Biochemist: The target is a bacterial TIGR03618 family F420-dependent PPOX class oxidoreductase: MTDPVDTKAKLEAFLAEPRLGTLITRRRDGTPVGVPVWFEWTGTSVEMFASRTSAKVRRVRKNPAASLVVANHIGEYEAWVSFEGAVTVSDQGGIELANRLASRYWDLSDPRNRKELDSWERNPEAFCLLKLTPHRIRTG

The starting antibody Fv, with each chain numbered sequentially, is: VH: QITLKESGPTLVKPTQTLTLTCTVSGFSLTDYAVNWIRQPPGKALEWLGVIYEEDSKFYNAAFMSRLTITKDNSKNQVVLTMNNMDPVDTATYYCARVDDDDSTYAFAYWGQGTLVTVSS VL: DIQMTQSPSSLSASVGDRVTITCKASQDISSNLAWYQQKPGKAPKLLIYDASTRATGVPDRFSGSGYGTDFTFTISSLQPEDIATYFCQQAALMPLTFGQGTKLEIK

Predicted complex (target, then binder):
């Protein structure tokens, strides 16, 4: 049904535009929690950034099992991808990714967005890199 | 019942190294991060740093050149080491923990604190 | 670092009064704010997190509100046991930072 080359090309085409992903993690009691995230697909992993204080970082430190779902916008042809795997947290790379993703997801000529990014750059050590390594990728 | 308790010397001379131990009970250090926070007399609290479940650390930049946080999971102990103490480092030192998966990084559990005086 | 400015620095009120303390962040922290009560010689006690959520066991007279940079803490009817210093903490970015505190006294 899916050719590895066909799946890669299809995924890259779908993700050519910035999209919100829904990152699903679990609380200690097992409750699944979905939150919207910016992300970058590297070809082998999904990279995200977050503040070290965020609940999503605390959850994945306790239980790294996670998934990320990305769906088409309303008005587009139906398409989606689900990455199922484990998330690691790295102390380096977060602010660099934040800069790349801010350029991709925001209009930085808007002074409100520029001001927010500037505030992150003043505290670069406050951000960490989340890397989801999928063991399964599903598409529709 | 969740508890944290700080222990160590109460008097330190300038330039000496402070070592404080936080002993925890009612939870595992493999499940929760532990934070160190201090309060100079009559002043605001200052967050010093955190040691995470998997042993990674993050320190307040103002202290990171002289601050080390380590732990021993089997002994339920977290250790703060701060080099080159100065009279301005006189403060009550607390270890603290956040609640479960709350939305805010806020400290629901505190040790009783230990006052450390730095004086000649 | 995000600076937290509290006002007033001290206040005196009568039992039964409504008390309001404010906290201003130097940048947008969304709802990532907590309020603490600290009595002399004691560790802080968490009262409010996520700007408006009461911690377990905290009486209804304590409340919080706000979003962004401006936050308010209210004691609806002051009780004798509420003598303490109250302070805010931002949790949006590390290093975590605290307000200087408001010393509350009862006349």
């Amino acid at each position: 049904m899916t050719d590895p080359v066909d799946t890669k090309a299809k995924l890259e085409a779908f993700l050519a535009e910035p999209r919100l992903g829904t990152l699903i993690t679990r609380r200690r009691d097992g409750t699944p929690v979905g939150v919207p995230v910016w992300f970058e697909w590297t070809g082998t992993s999904v990279e995200m950034f977050a503040s070290r204080t965020s609940a999503k970082v605390r959850r994945v430190r306790k239980n790294p099992a996670a998934s990320l779902v990305v769906a088409n916008h309303i008005g587009e042809y139906e398409a989606w991808v689900s990455f199922e795997g484990a998330v690691t947290v790295s102390d380096q790379g977060g602010i660099e990714l934040a800069n790349r993703l801010a350029s991709r997801y925001w209009d930085l000529s808007d002074p409100r967005n520029r001001k927010e990014l500037d505030s992150w750059e003043r505290n670069p050590e406050a951000f960490c890199l989340l890397k989801l390594t999928p063991h399964r990728i599903r598409t529709g | 019942q969740i508890t944290l308790k700080e222990s160590g010397p109460t008097l330190v001379k300038p330039t000496q190294t402070l070592t404080l131990t936080c002993t925890v009970s009612g939870f595992s250090l493999t499940d929760y991060a532990v934070n160190w926070i201090r309060q100079p007399p009559g002043k605001a609290l200052e967050w010093l740093g955190v040691i995470y479940e998997e042993d990674s650390k993050f320190y307040n930049a103002a202290f990171m050149s002289r601050l080390t946080i380590t732990k021993d999971n089997s002994k339920n102990q977290v250790v703060l080491t701060m080099n080159n103490m100065d009279p301005v480092d006189t403060a009550t030192y607390y270890c603290a923990r956040v609640d479960d998966d709350d939305s805010t990084y806020a400290f629901a559990y505190w040790g009783q604190g230990t006052l450390v005086t730095v004086s000649s | 670092d995000i600076q937290m400015t509290q006002s007033p620095s001290s206040l005196s009120a009568s039992v039964g009064d409504r008390v309001t303390i404010t906290c201003k962040a130097s940048q947008d922290i969304s709802s990532n704010l907590a309020w603490y009560q600290q009595k002399p010689g004691k560790a802080p006690k968490l009262l409010i997190y996520d700007a408006s959520t009461r911690a377990t066991g905290v009486p209804d007279r304590f409340s919080g509100s706000g979003y962004g940079t401006d936050f308010t803490f209210t004691i609806s009817s002051l009780q004798p046991e509420d003598i303490a210093t109250y302070f805010c903490q931002q949790a949006a970015l590390m290093p975590l930072t605290f307000g200087q505190g408001t010393k509350l006294e009862i006349k």

Structural biologist: Every structure and effect on binding here is a computed prediction, presumably a sensible guess, but never a measurement.

Biochemist: What does heavy-chain Y105L, in CDR-H3, do?

Structural biologist: The modelled interaction gets weaker, so tyrosine stays. Its ring lies against target T53 and R58, whereas leucine reaches only T53. Elsewhere, heavy-chain D100 loses its salt bridge to target R28, and light-chain D1 and Q27 lose hydrogen bonds. Leucine may be too short to span this patch.

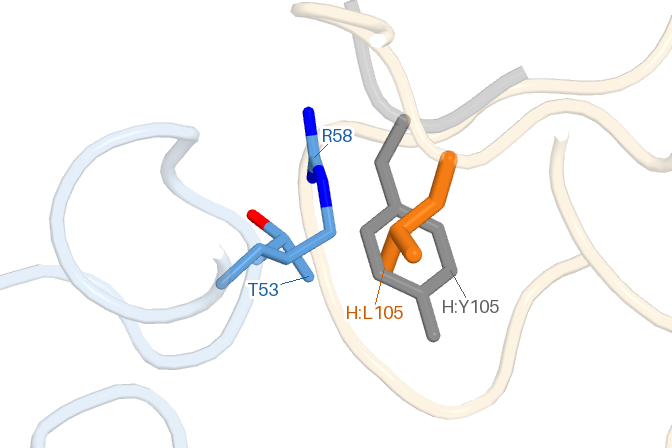
Heavy-chain Y105L beside target T53 and R58, with the old side chain gray, the new one orange and target residues blue. The close-ups each come from a single predicted structure, whose polar contacts are dashed; a bond that most other predictions lack is treated as absent in the text.

Biochemist: And light-chain A91G, in CDR-L3?

Structural biologist: This variant is superior by the score and becomes the best design so far. Either residue makes a backbone hydrogen bond to target T53. The contacts change in CDR-H3: heavy-chain D101 and D102 gain salt bridges to target K62 and R27, respectively. Heavy-chain D100 gives up target R28 and takes over from heavy-chain D102 in a backbone hydrogen bond to target R58. Removing the methyl group perhaps lets the loops settle differently.

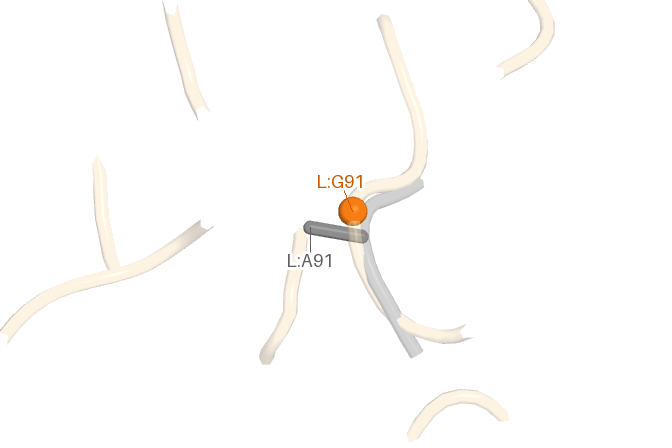
Light-chain A91G, with no target residue near enough to be drawn.

Biochemist: In the same loop, what about light-chain L93Y?

Structural biologist: It is expected to be a stronger binder, and the edit is carried forward. Tyrosine keeps leucine's contacts with target A126 and F127 and also reaches S51. The larger aromatic side chain probably covers this partly hydrophobic surface more fully.

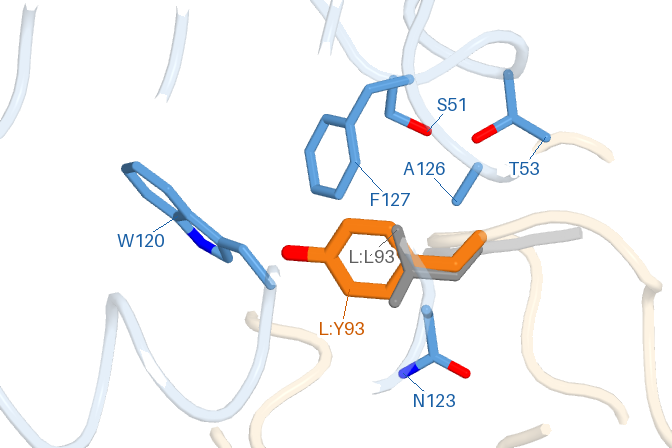
Light-chain L93Y among target S51, T53, W120, N123, A126 and F127.

Biochemist: How does light-chain L96H, also in CDR-L3, fare?

Structural biologist: It is far inferior by the score, and leucine remains. Leucine only grazes target T53, yet with histidine the antibody cannot be placed reliably on the target. That small contact hardly explains the loss. This position often lies between an antibody's chains, where a polar ring might disturb the support for the loops.

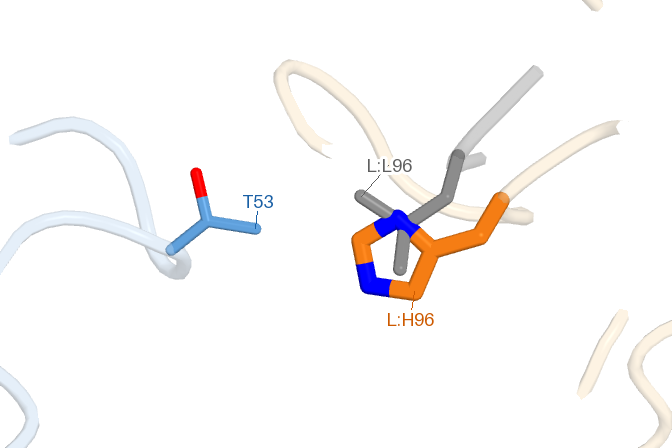
Light-chain L96H near target T53.

Biochemist: What if the edit there is light-chain L96I?

Structural biologist: Predicted binding is essentially unchanged, so the edit is not kept. Isoleucine brushes target T53 just as lightly, and light-chain M94 gains a backbone hydrogen bond to target N123. Either aliphatic side chain seems to serve here.

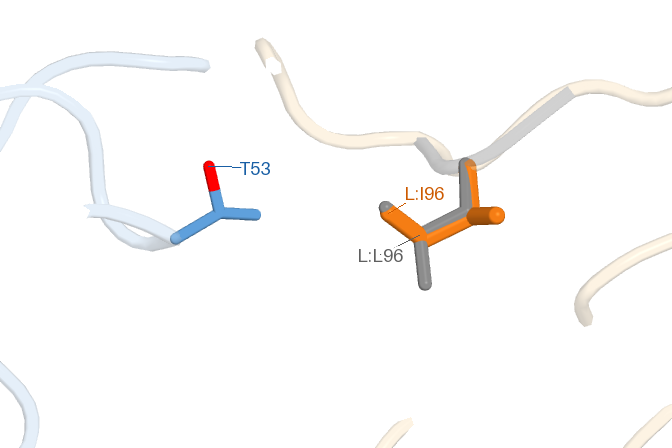
Light-chain L96I near target T53.

Biochemist: What happens on restoring alanine with light-chain G91A?

Structural biologist: The variant is expected to be a weaker binder than the best design so far, so glycine stays. The backbone hydrogen bond to target T53 survives, and the contacts offer no explanation. Still, glycine is now preferred with either leucine or tyrosine at light-chain position 93.

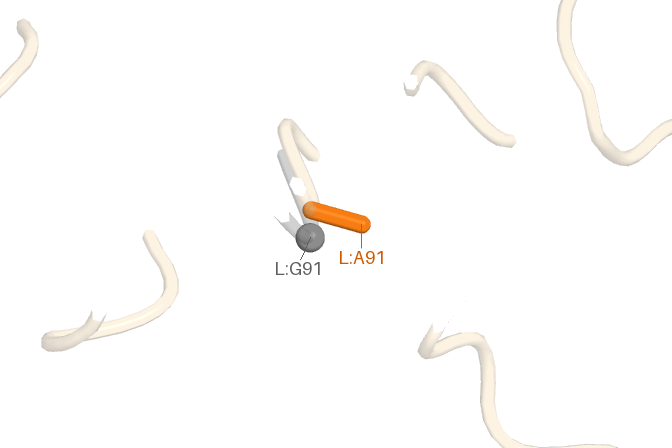
Light-chain G91A, with no target residue close enough to show.

Biochemist: Back in CDR-H3, what comes of heavy-chain Y105H?

Structural biologist: The modelled interaction gets much weaker, and the edit is dropped. Tyrosine rests on target T53 and R58, but the histidine variant has no dependable binding arrangement from which to read contacts. A smaller, more polar ring is apparently no substitute.

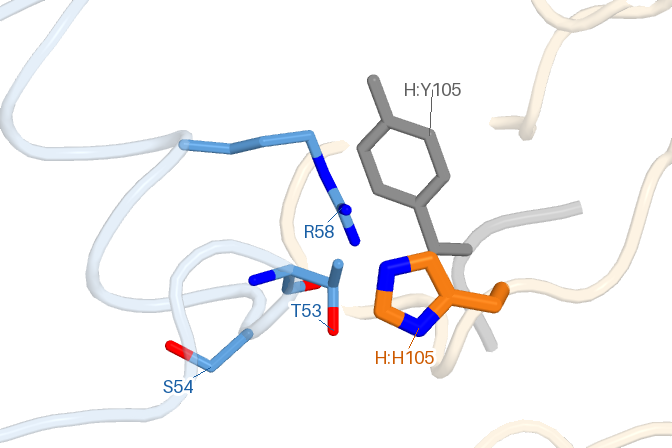
Heavy-chain Y105H with target T53, S54 and R58.

Biochemist: And light-chain M94Q, in CDR-L3?

Structural biologist: By the score it is far inferior, so methionine is retained. Both side chains lie against target R52 and T53, and glutamine even adds a backbone hydrogen bond to target N123. The contacts alone therefore don't account for the drop. Possibly methionine's nonpolar chain fits where an amide would shed water without adequate compensation.

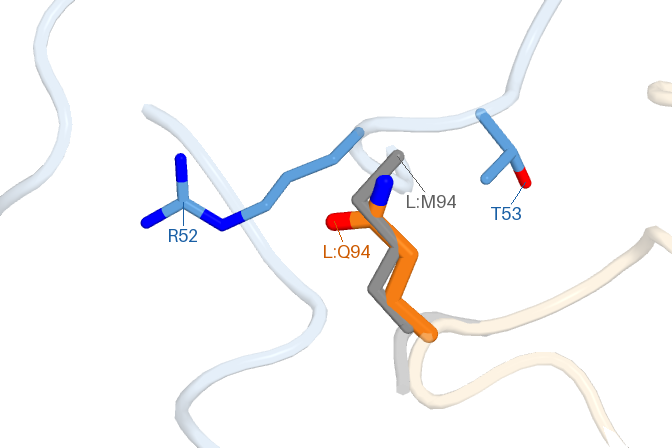
Light-chain M94Q beside target R52 and T53.

Biochemist: What does a proline in CDR-H3 do, with heavy-chain T104P?

Structural biologist: A weaker binder is expected, and threonine stays. Threonine scarcely meets target R58, while proline sits against both A55 and R58. Heavy-chain E53 gains a salt bridge to target R58, and light-chain M94 a backbone hydrogen bond to target N123. However, heavy-chain Y52, S103 and Y105 lose their respective contacts with target R61, R58 and T53. Proline's rigid backbone may reshape the loop at its neighbours' expense.

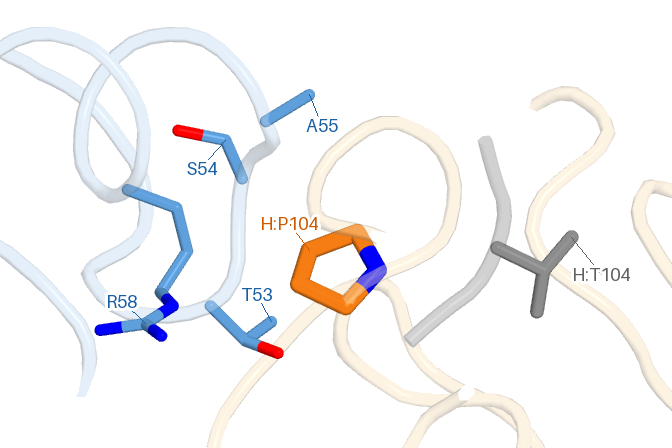
Heavy-chain T104P with target T53, S54, A55 and R58, the old binder overlaid on the new pose.

Biochemist: How about heavy-chain Y105R, next door?

Structural biologist: That variant is expected to be a much weaker binder and is set aside. No trustworthy placement of the antibody emerges. Arginine would bring positive charge to where tyrosine meets target T53 and R58, but repulsion alone would not explain leucine's result. Taken with histidine, the variants suggest a need for a large, neutral aromatic ring.

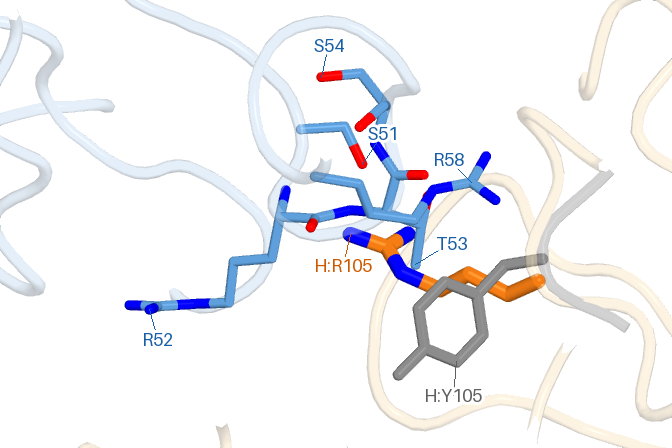
Heavy-chain Y105R overlaid on the earlier design's pose, with target S51, R52, T53, S54 and R58.

Biochemist: Over in CDR-L1, what is the effect of light-chain Q27Y?

Structural biologist: It is about level by the score, so glutamine remains. Glutamine hydrogen-bonds to target N123, whereas tyrosine hydrogen-bonds to target E116 and leans on S119. This looks like an even exchange of partners.

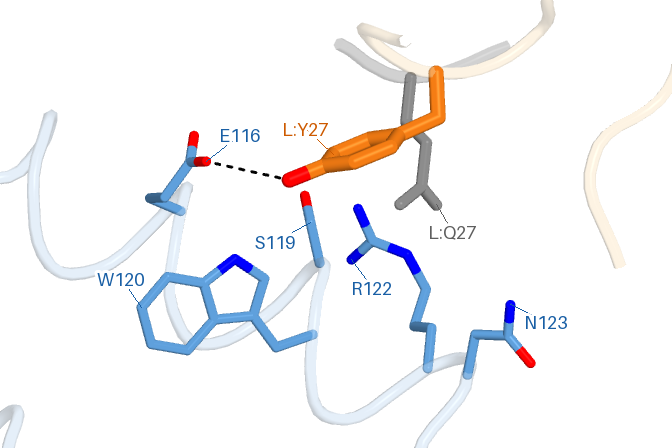
Light-chain Q27Y near target E116, S119, W120, R122 and N123.

Biochemist: What follows from heavy-chain D100L, in CDR-H3?

Structural biologist: The modelled interaction weakens, and aspartate is kept. In this comparison aspartate has no consistent target partner, while leucine makes a backbone hydrogen bond to target R58. Heavy-chain D31 replaces heavy-chain E53 in a salt bridge with target K62, and heavy-chain D102 no longer rests against target R27. Aspartate may help by keeping the loop negative near a positive surface, even without a fixed partner.

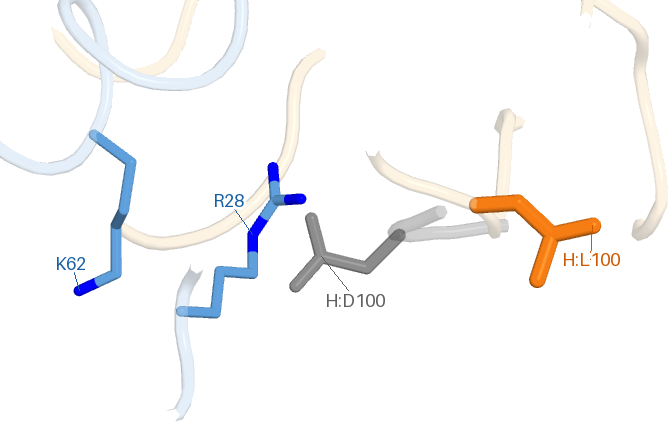
Heavy-chain D100L with target R28 and K62.

Biochemist: And removing a hydroxyl in CDR-H2, with heavy-chain Y52F?

Structural biologist: Expected binding stays about the same, and the edit is not adopted. Either ring lies against target R61, suggesting that the hydroxyl contributes little. Heavy-chain D31 and E54 gain packing with target R28 and R61, respectively, without evident benefit.

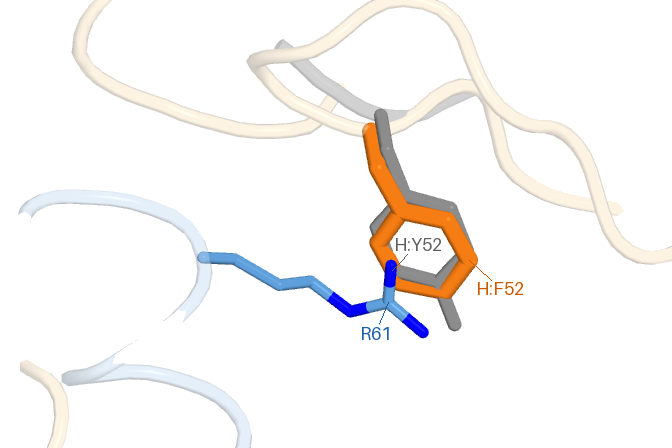
Heavy-chain Y52F beside target R61.

Biochemist: How does heavy-chain Y32E, in CDR-H1, turn out?

Structural biologist: The modelled interaction gets stronger, making this the best design so far. Tyrosine hydrogen-bonds to target R28 and lies against R28 and K62; glutamate forms salt bridges with both. Pairing with those positive charges appears to outweigh losing the ring and the backbone hydrogen bond from heavy-chain D31 to target R28.

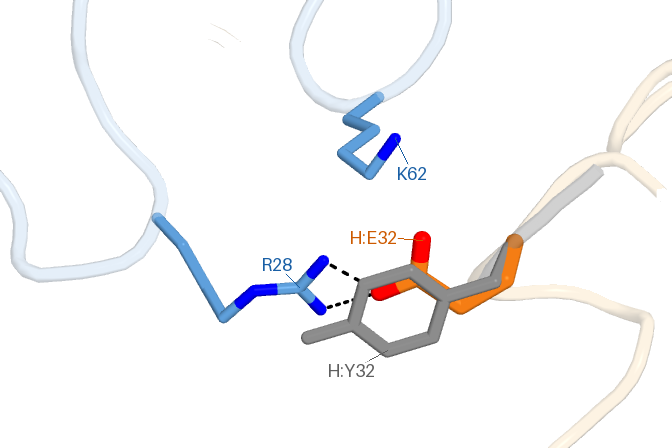
Heavy-chain Y32E with target R28 and K62.

Biochemist: With that glutamate and the light-chain edits in place, what does heavy-chain Y105L do?

Structural biologist: It is far inferior by the score, so tyrosine stays again. As before, leucine holds target T53 but loses R58. Light-chain D1 also loses its backbone hydrogen bond to target N123, and light-chain Y93 its contacts with target S51 and F127. Both leucine variants cost light-chain contacts, which suggests that heavy-chain Y105 helps seat the whole antibody.

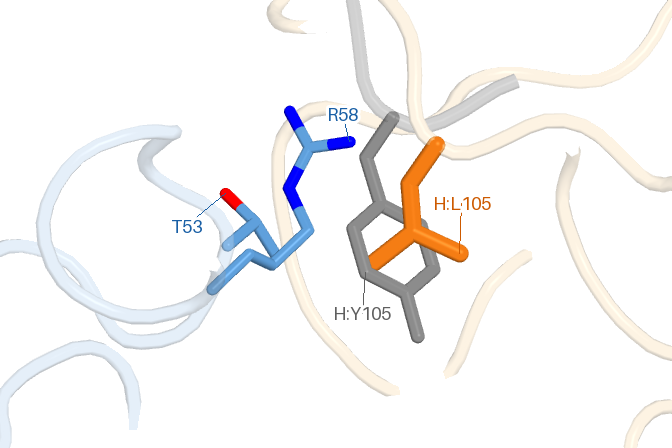
Heavy-chain Y105L next to target T53 and R58.

Biochemist: What about heavy-chain S56D, in CDR-H2?

Structural biologist: The modelled interaction hardly changes, and serine remains. A hydrogen bond to target R61 becomes a salt bridge, and heavy-chain E53 gains packing against target K62. Heavy-chain E54 already pairs with target R61, so another acid may have little to add.

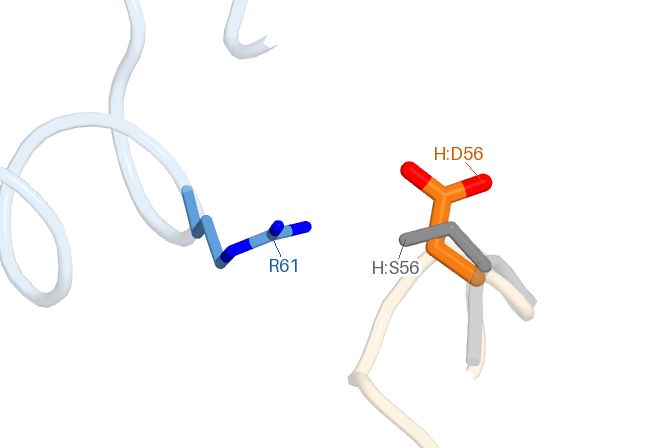
Heavy-chain S56D beside target R61.

Biochemist: Which design is best overall?

Structural biologist: The one combining light-chain A91G and L93Y with heavy-chain Y32E. It is expected to be a much stronger binder than the start, and its interface is predicted with confidence: VH: QITLKESGPTLVKPTQTLTLTCTVSGFSLTDEAVNWIRQPPGKALEWLGVIYEEDSKFYNAAFMSRLTITKDNSKNQVVLTMNNMDPVDTATYYCARVDDDDSTYAFAYWGQGTLVTVSS VL: DIQMTQSPSSLSASVGDRVTITCKASQDISSNLAWYQQKPGKAPKLLIYDASTRATGVPDRFSGSGYGTDFTFTISSLQPEDIATYFCQQGAYMPLTFGQGTKLEIK

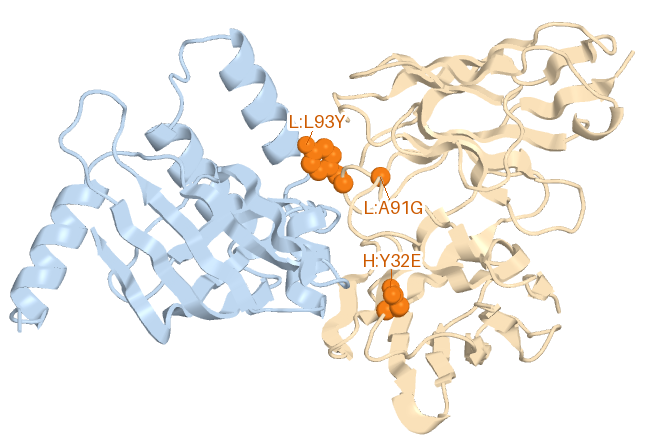
The whole final complex, with the target pale blue, the binder pale orange and side chains differing from the start as orange spheres.

Biochemist: So what does this target want from a binder?

Structural biologist: The predictions favor acidic side chains facing its basic patch. Heavy-chain E32 pairs with target R28 and K62, heavy-chain E53 and D101 with target K62, heavy-chain E54 with target R61, and heavy-chain D102 with target R27 and R59. Aspartate is also preferred to leucine at heavy-chain position 100, though an extra acid near target R61 brings no clear gain.

Around target T53, they favor close packing by neutral side chains: the large ring of heavy-chain Y105, the nonpolar chain of light-chain M94, and light-chain Y93 across target S51, A126 and F127. Light-chain G91 and A92 supply backbone hydrogen bonds, with glycine preferred at 91. There is some latitude for either ring tried at heavy-chain position 52, glutamine or tyrosine at light-chain 27, and leucine or isoleucine at light-chain 96.

They disfavor leucine, histidine or arginine in place of heavy-chain Y105, proline at heavy-chain position 104, and the polar replacements tried for light-chain M94 and L96. A new contact at the edited residue does not by itself mean stronger predicted binding; the rest of the interface has to be weighed too.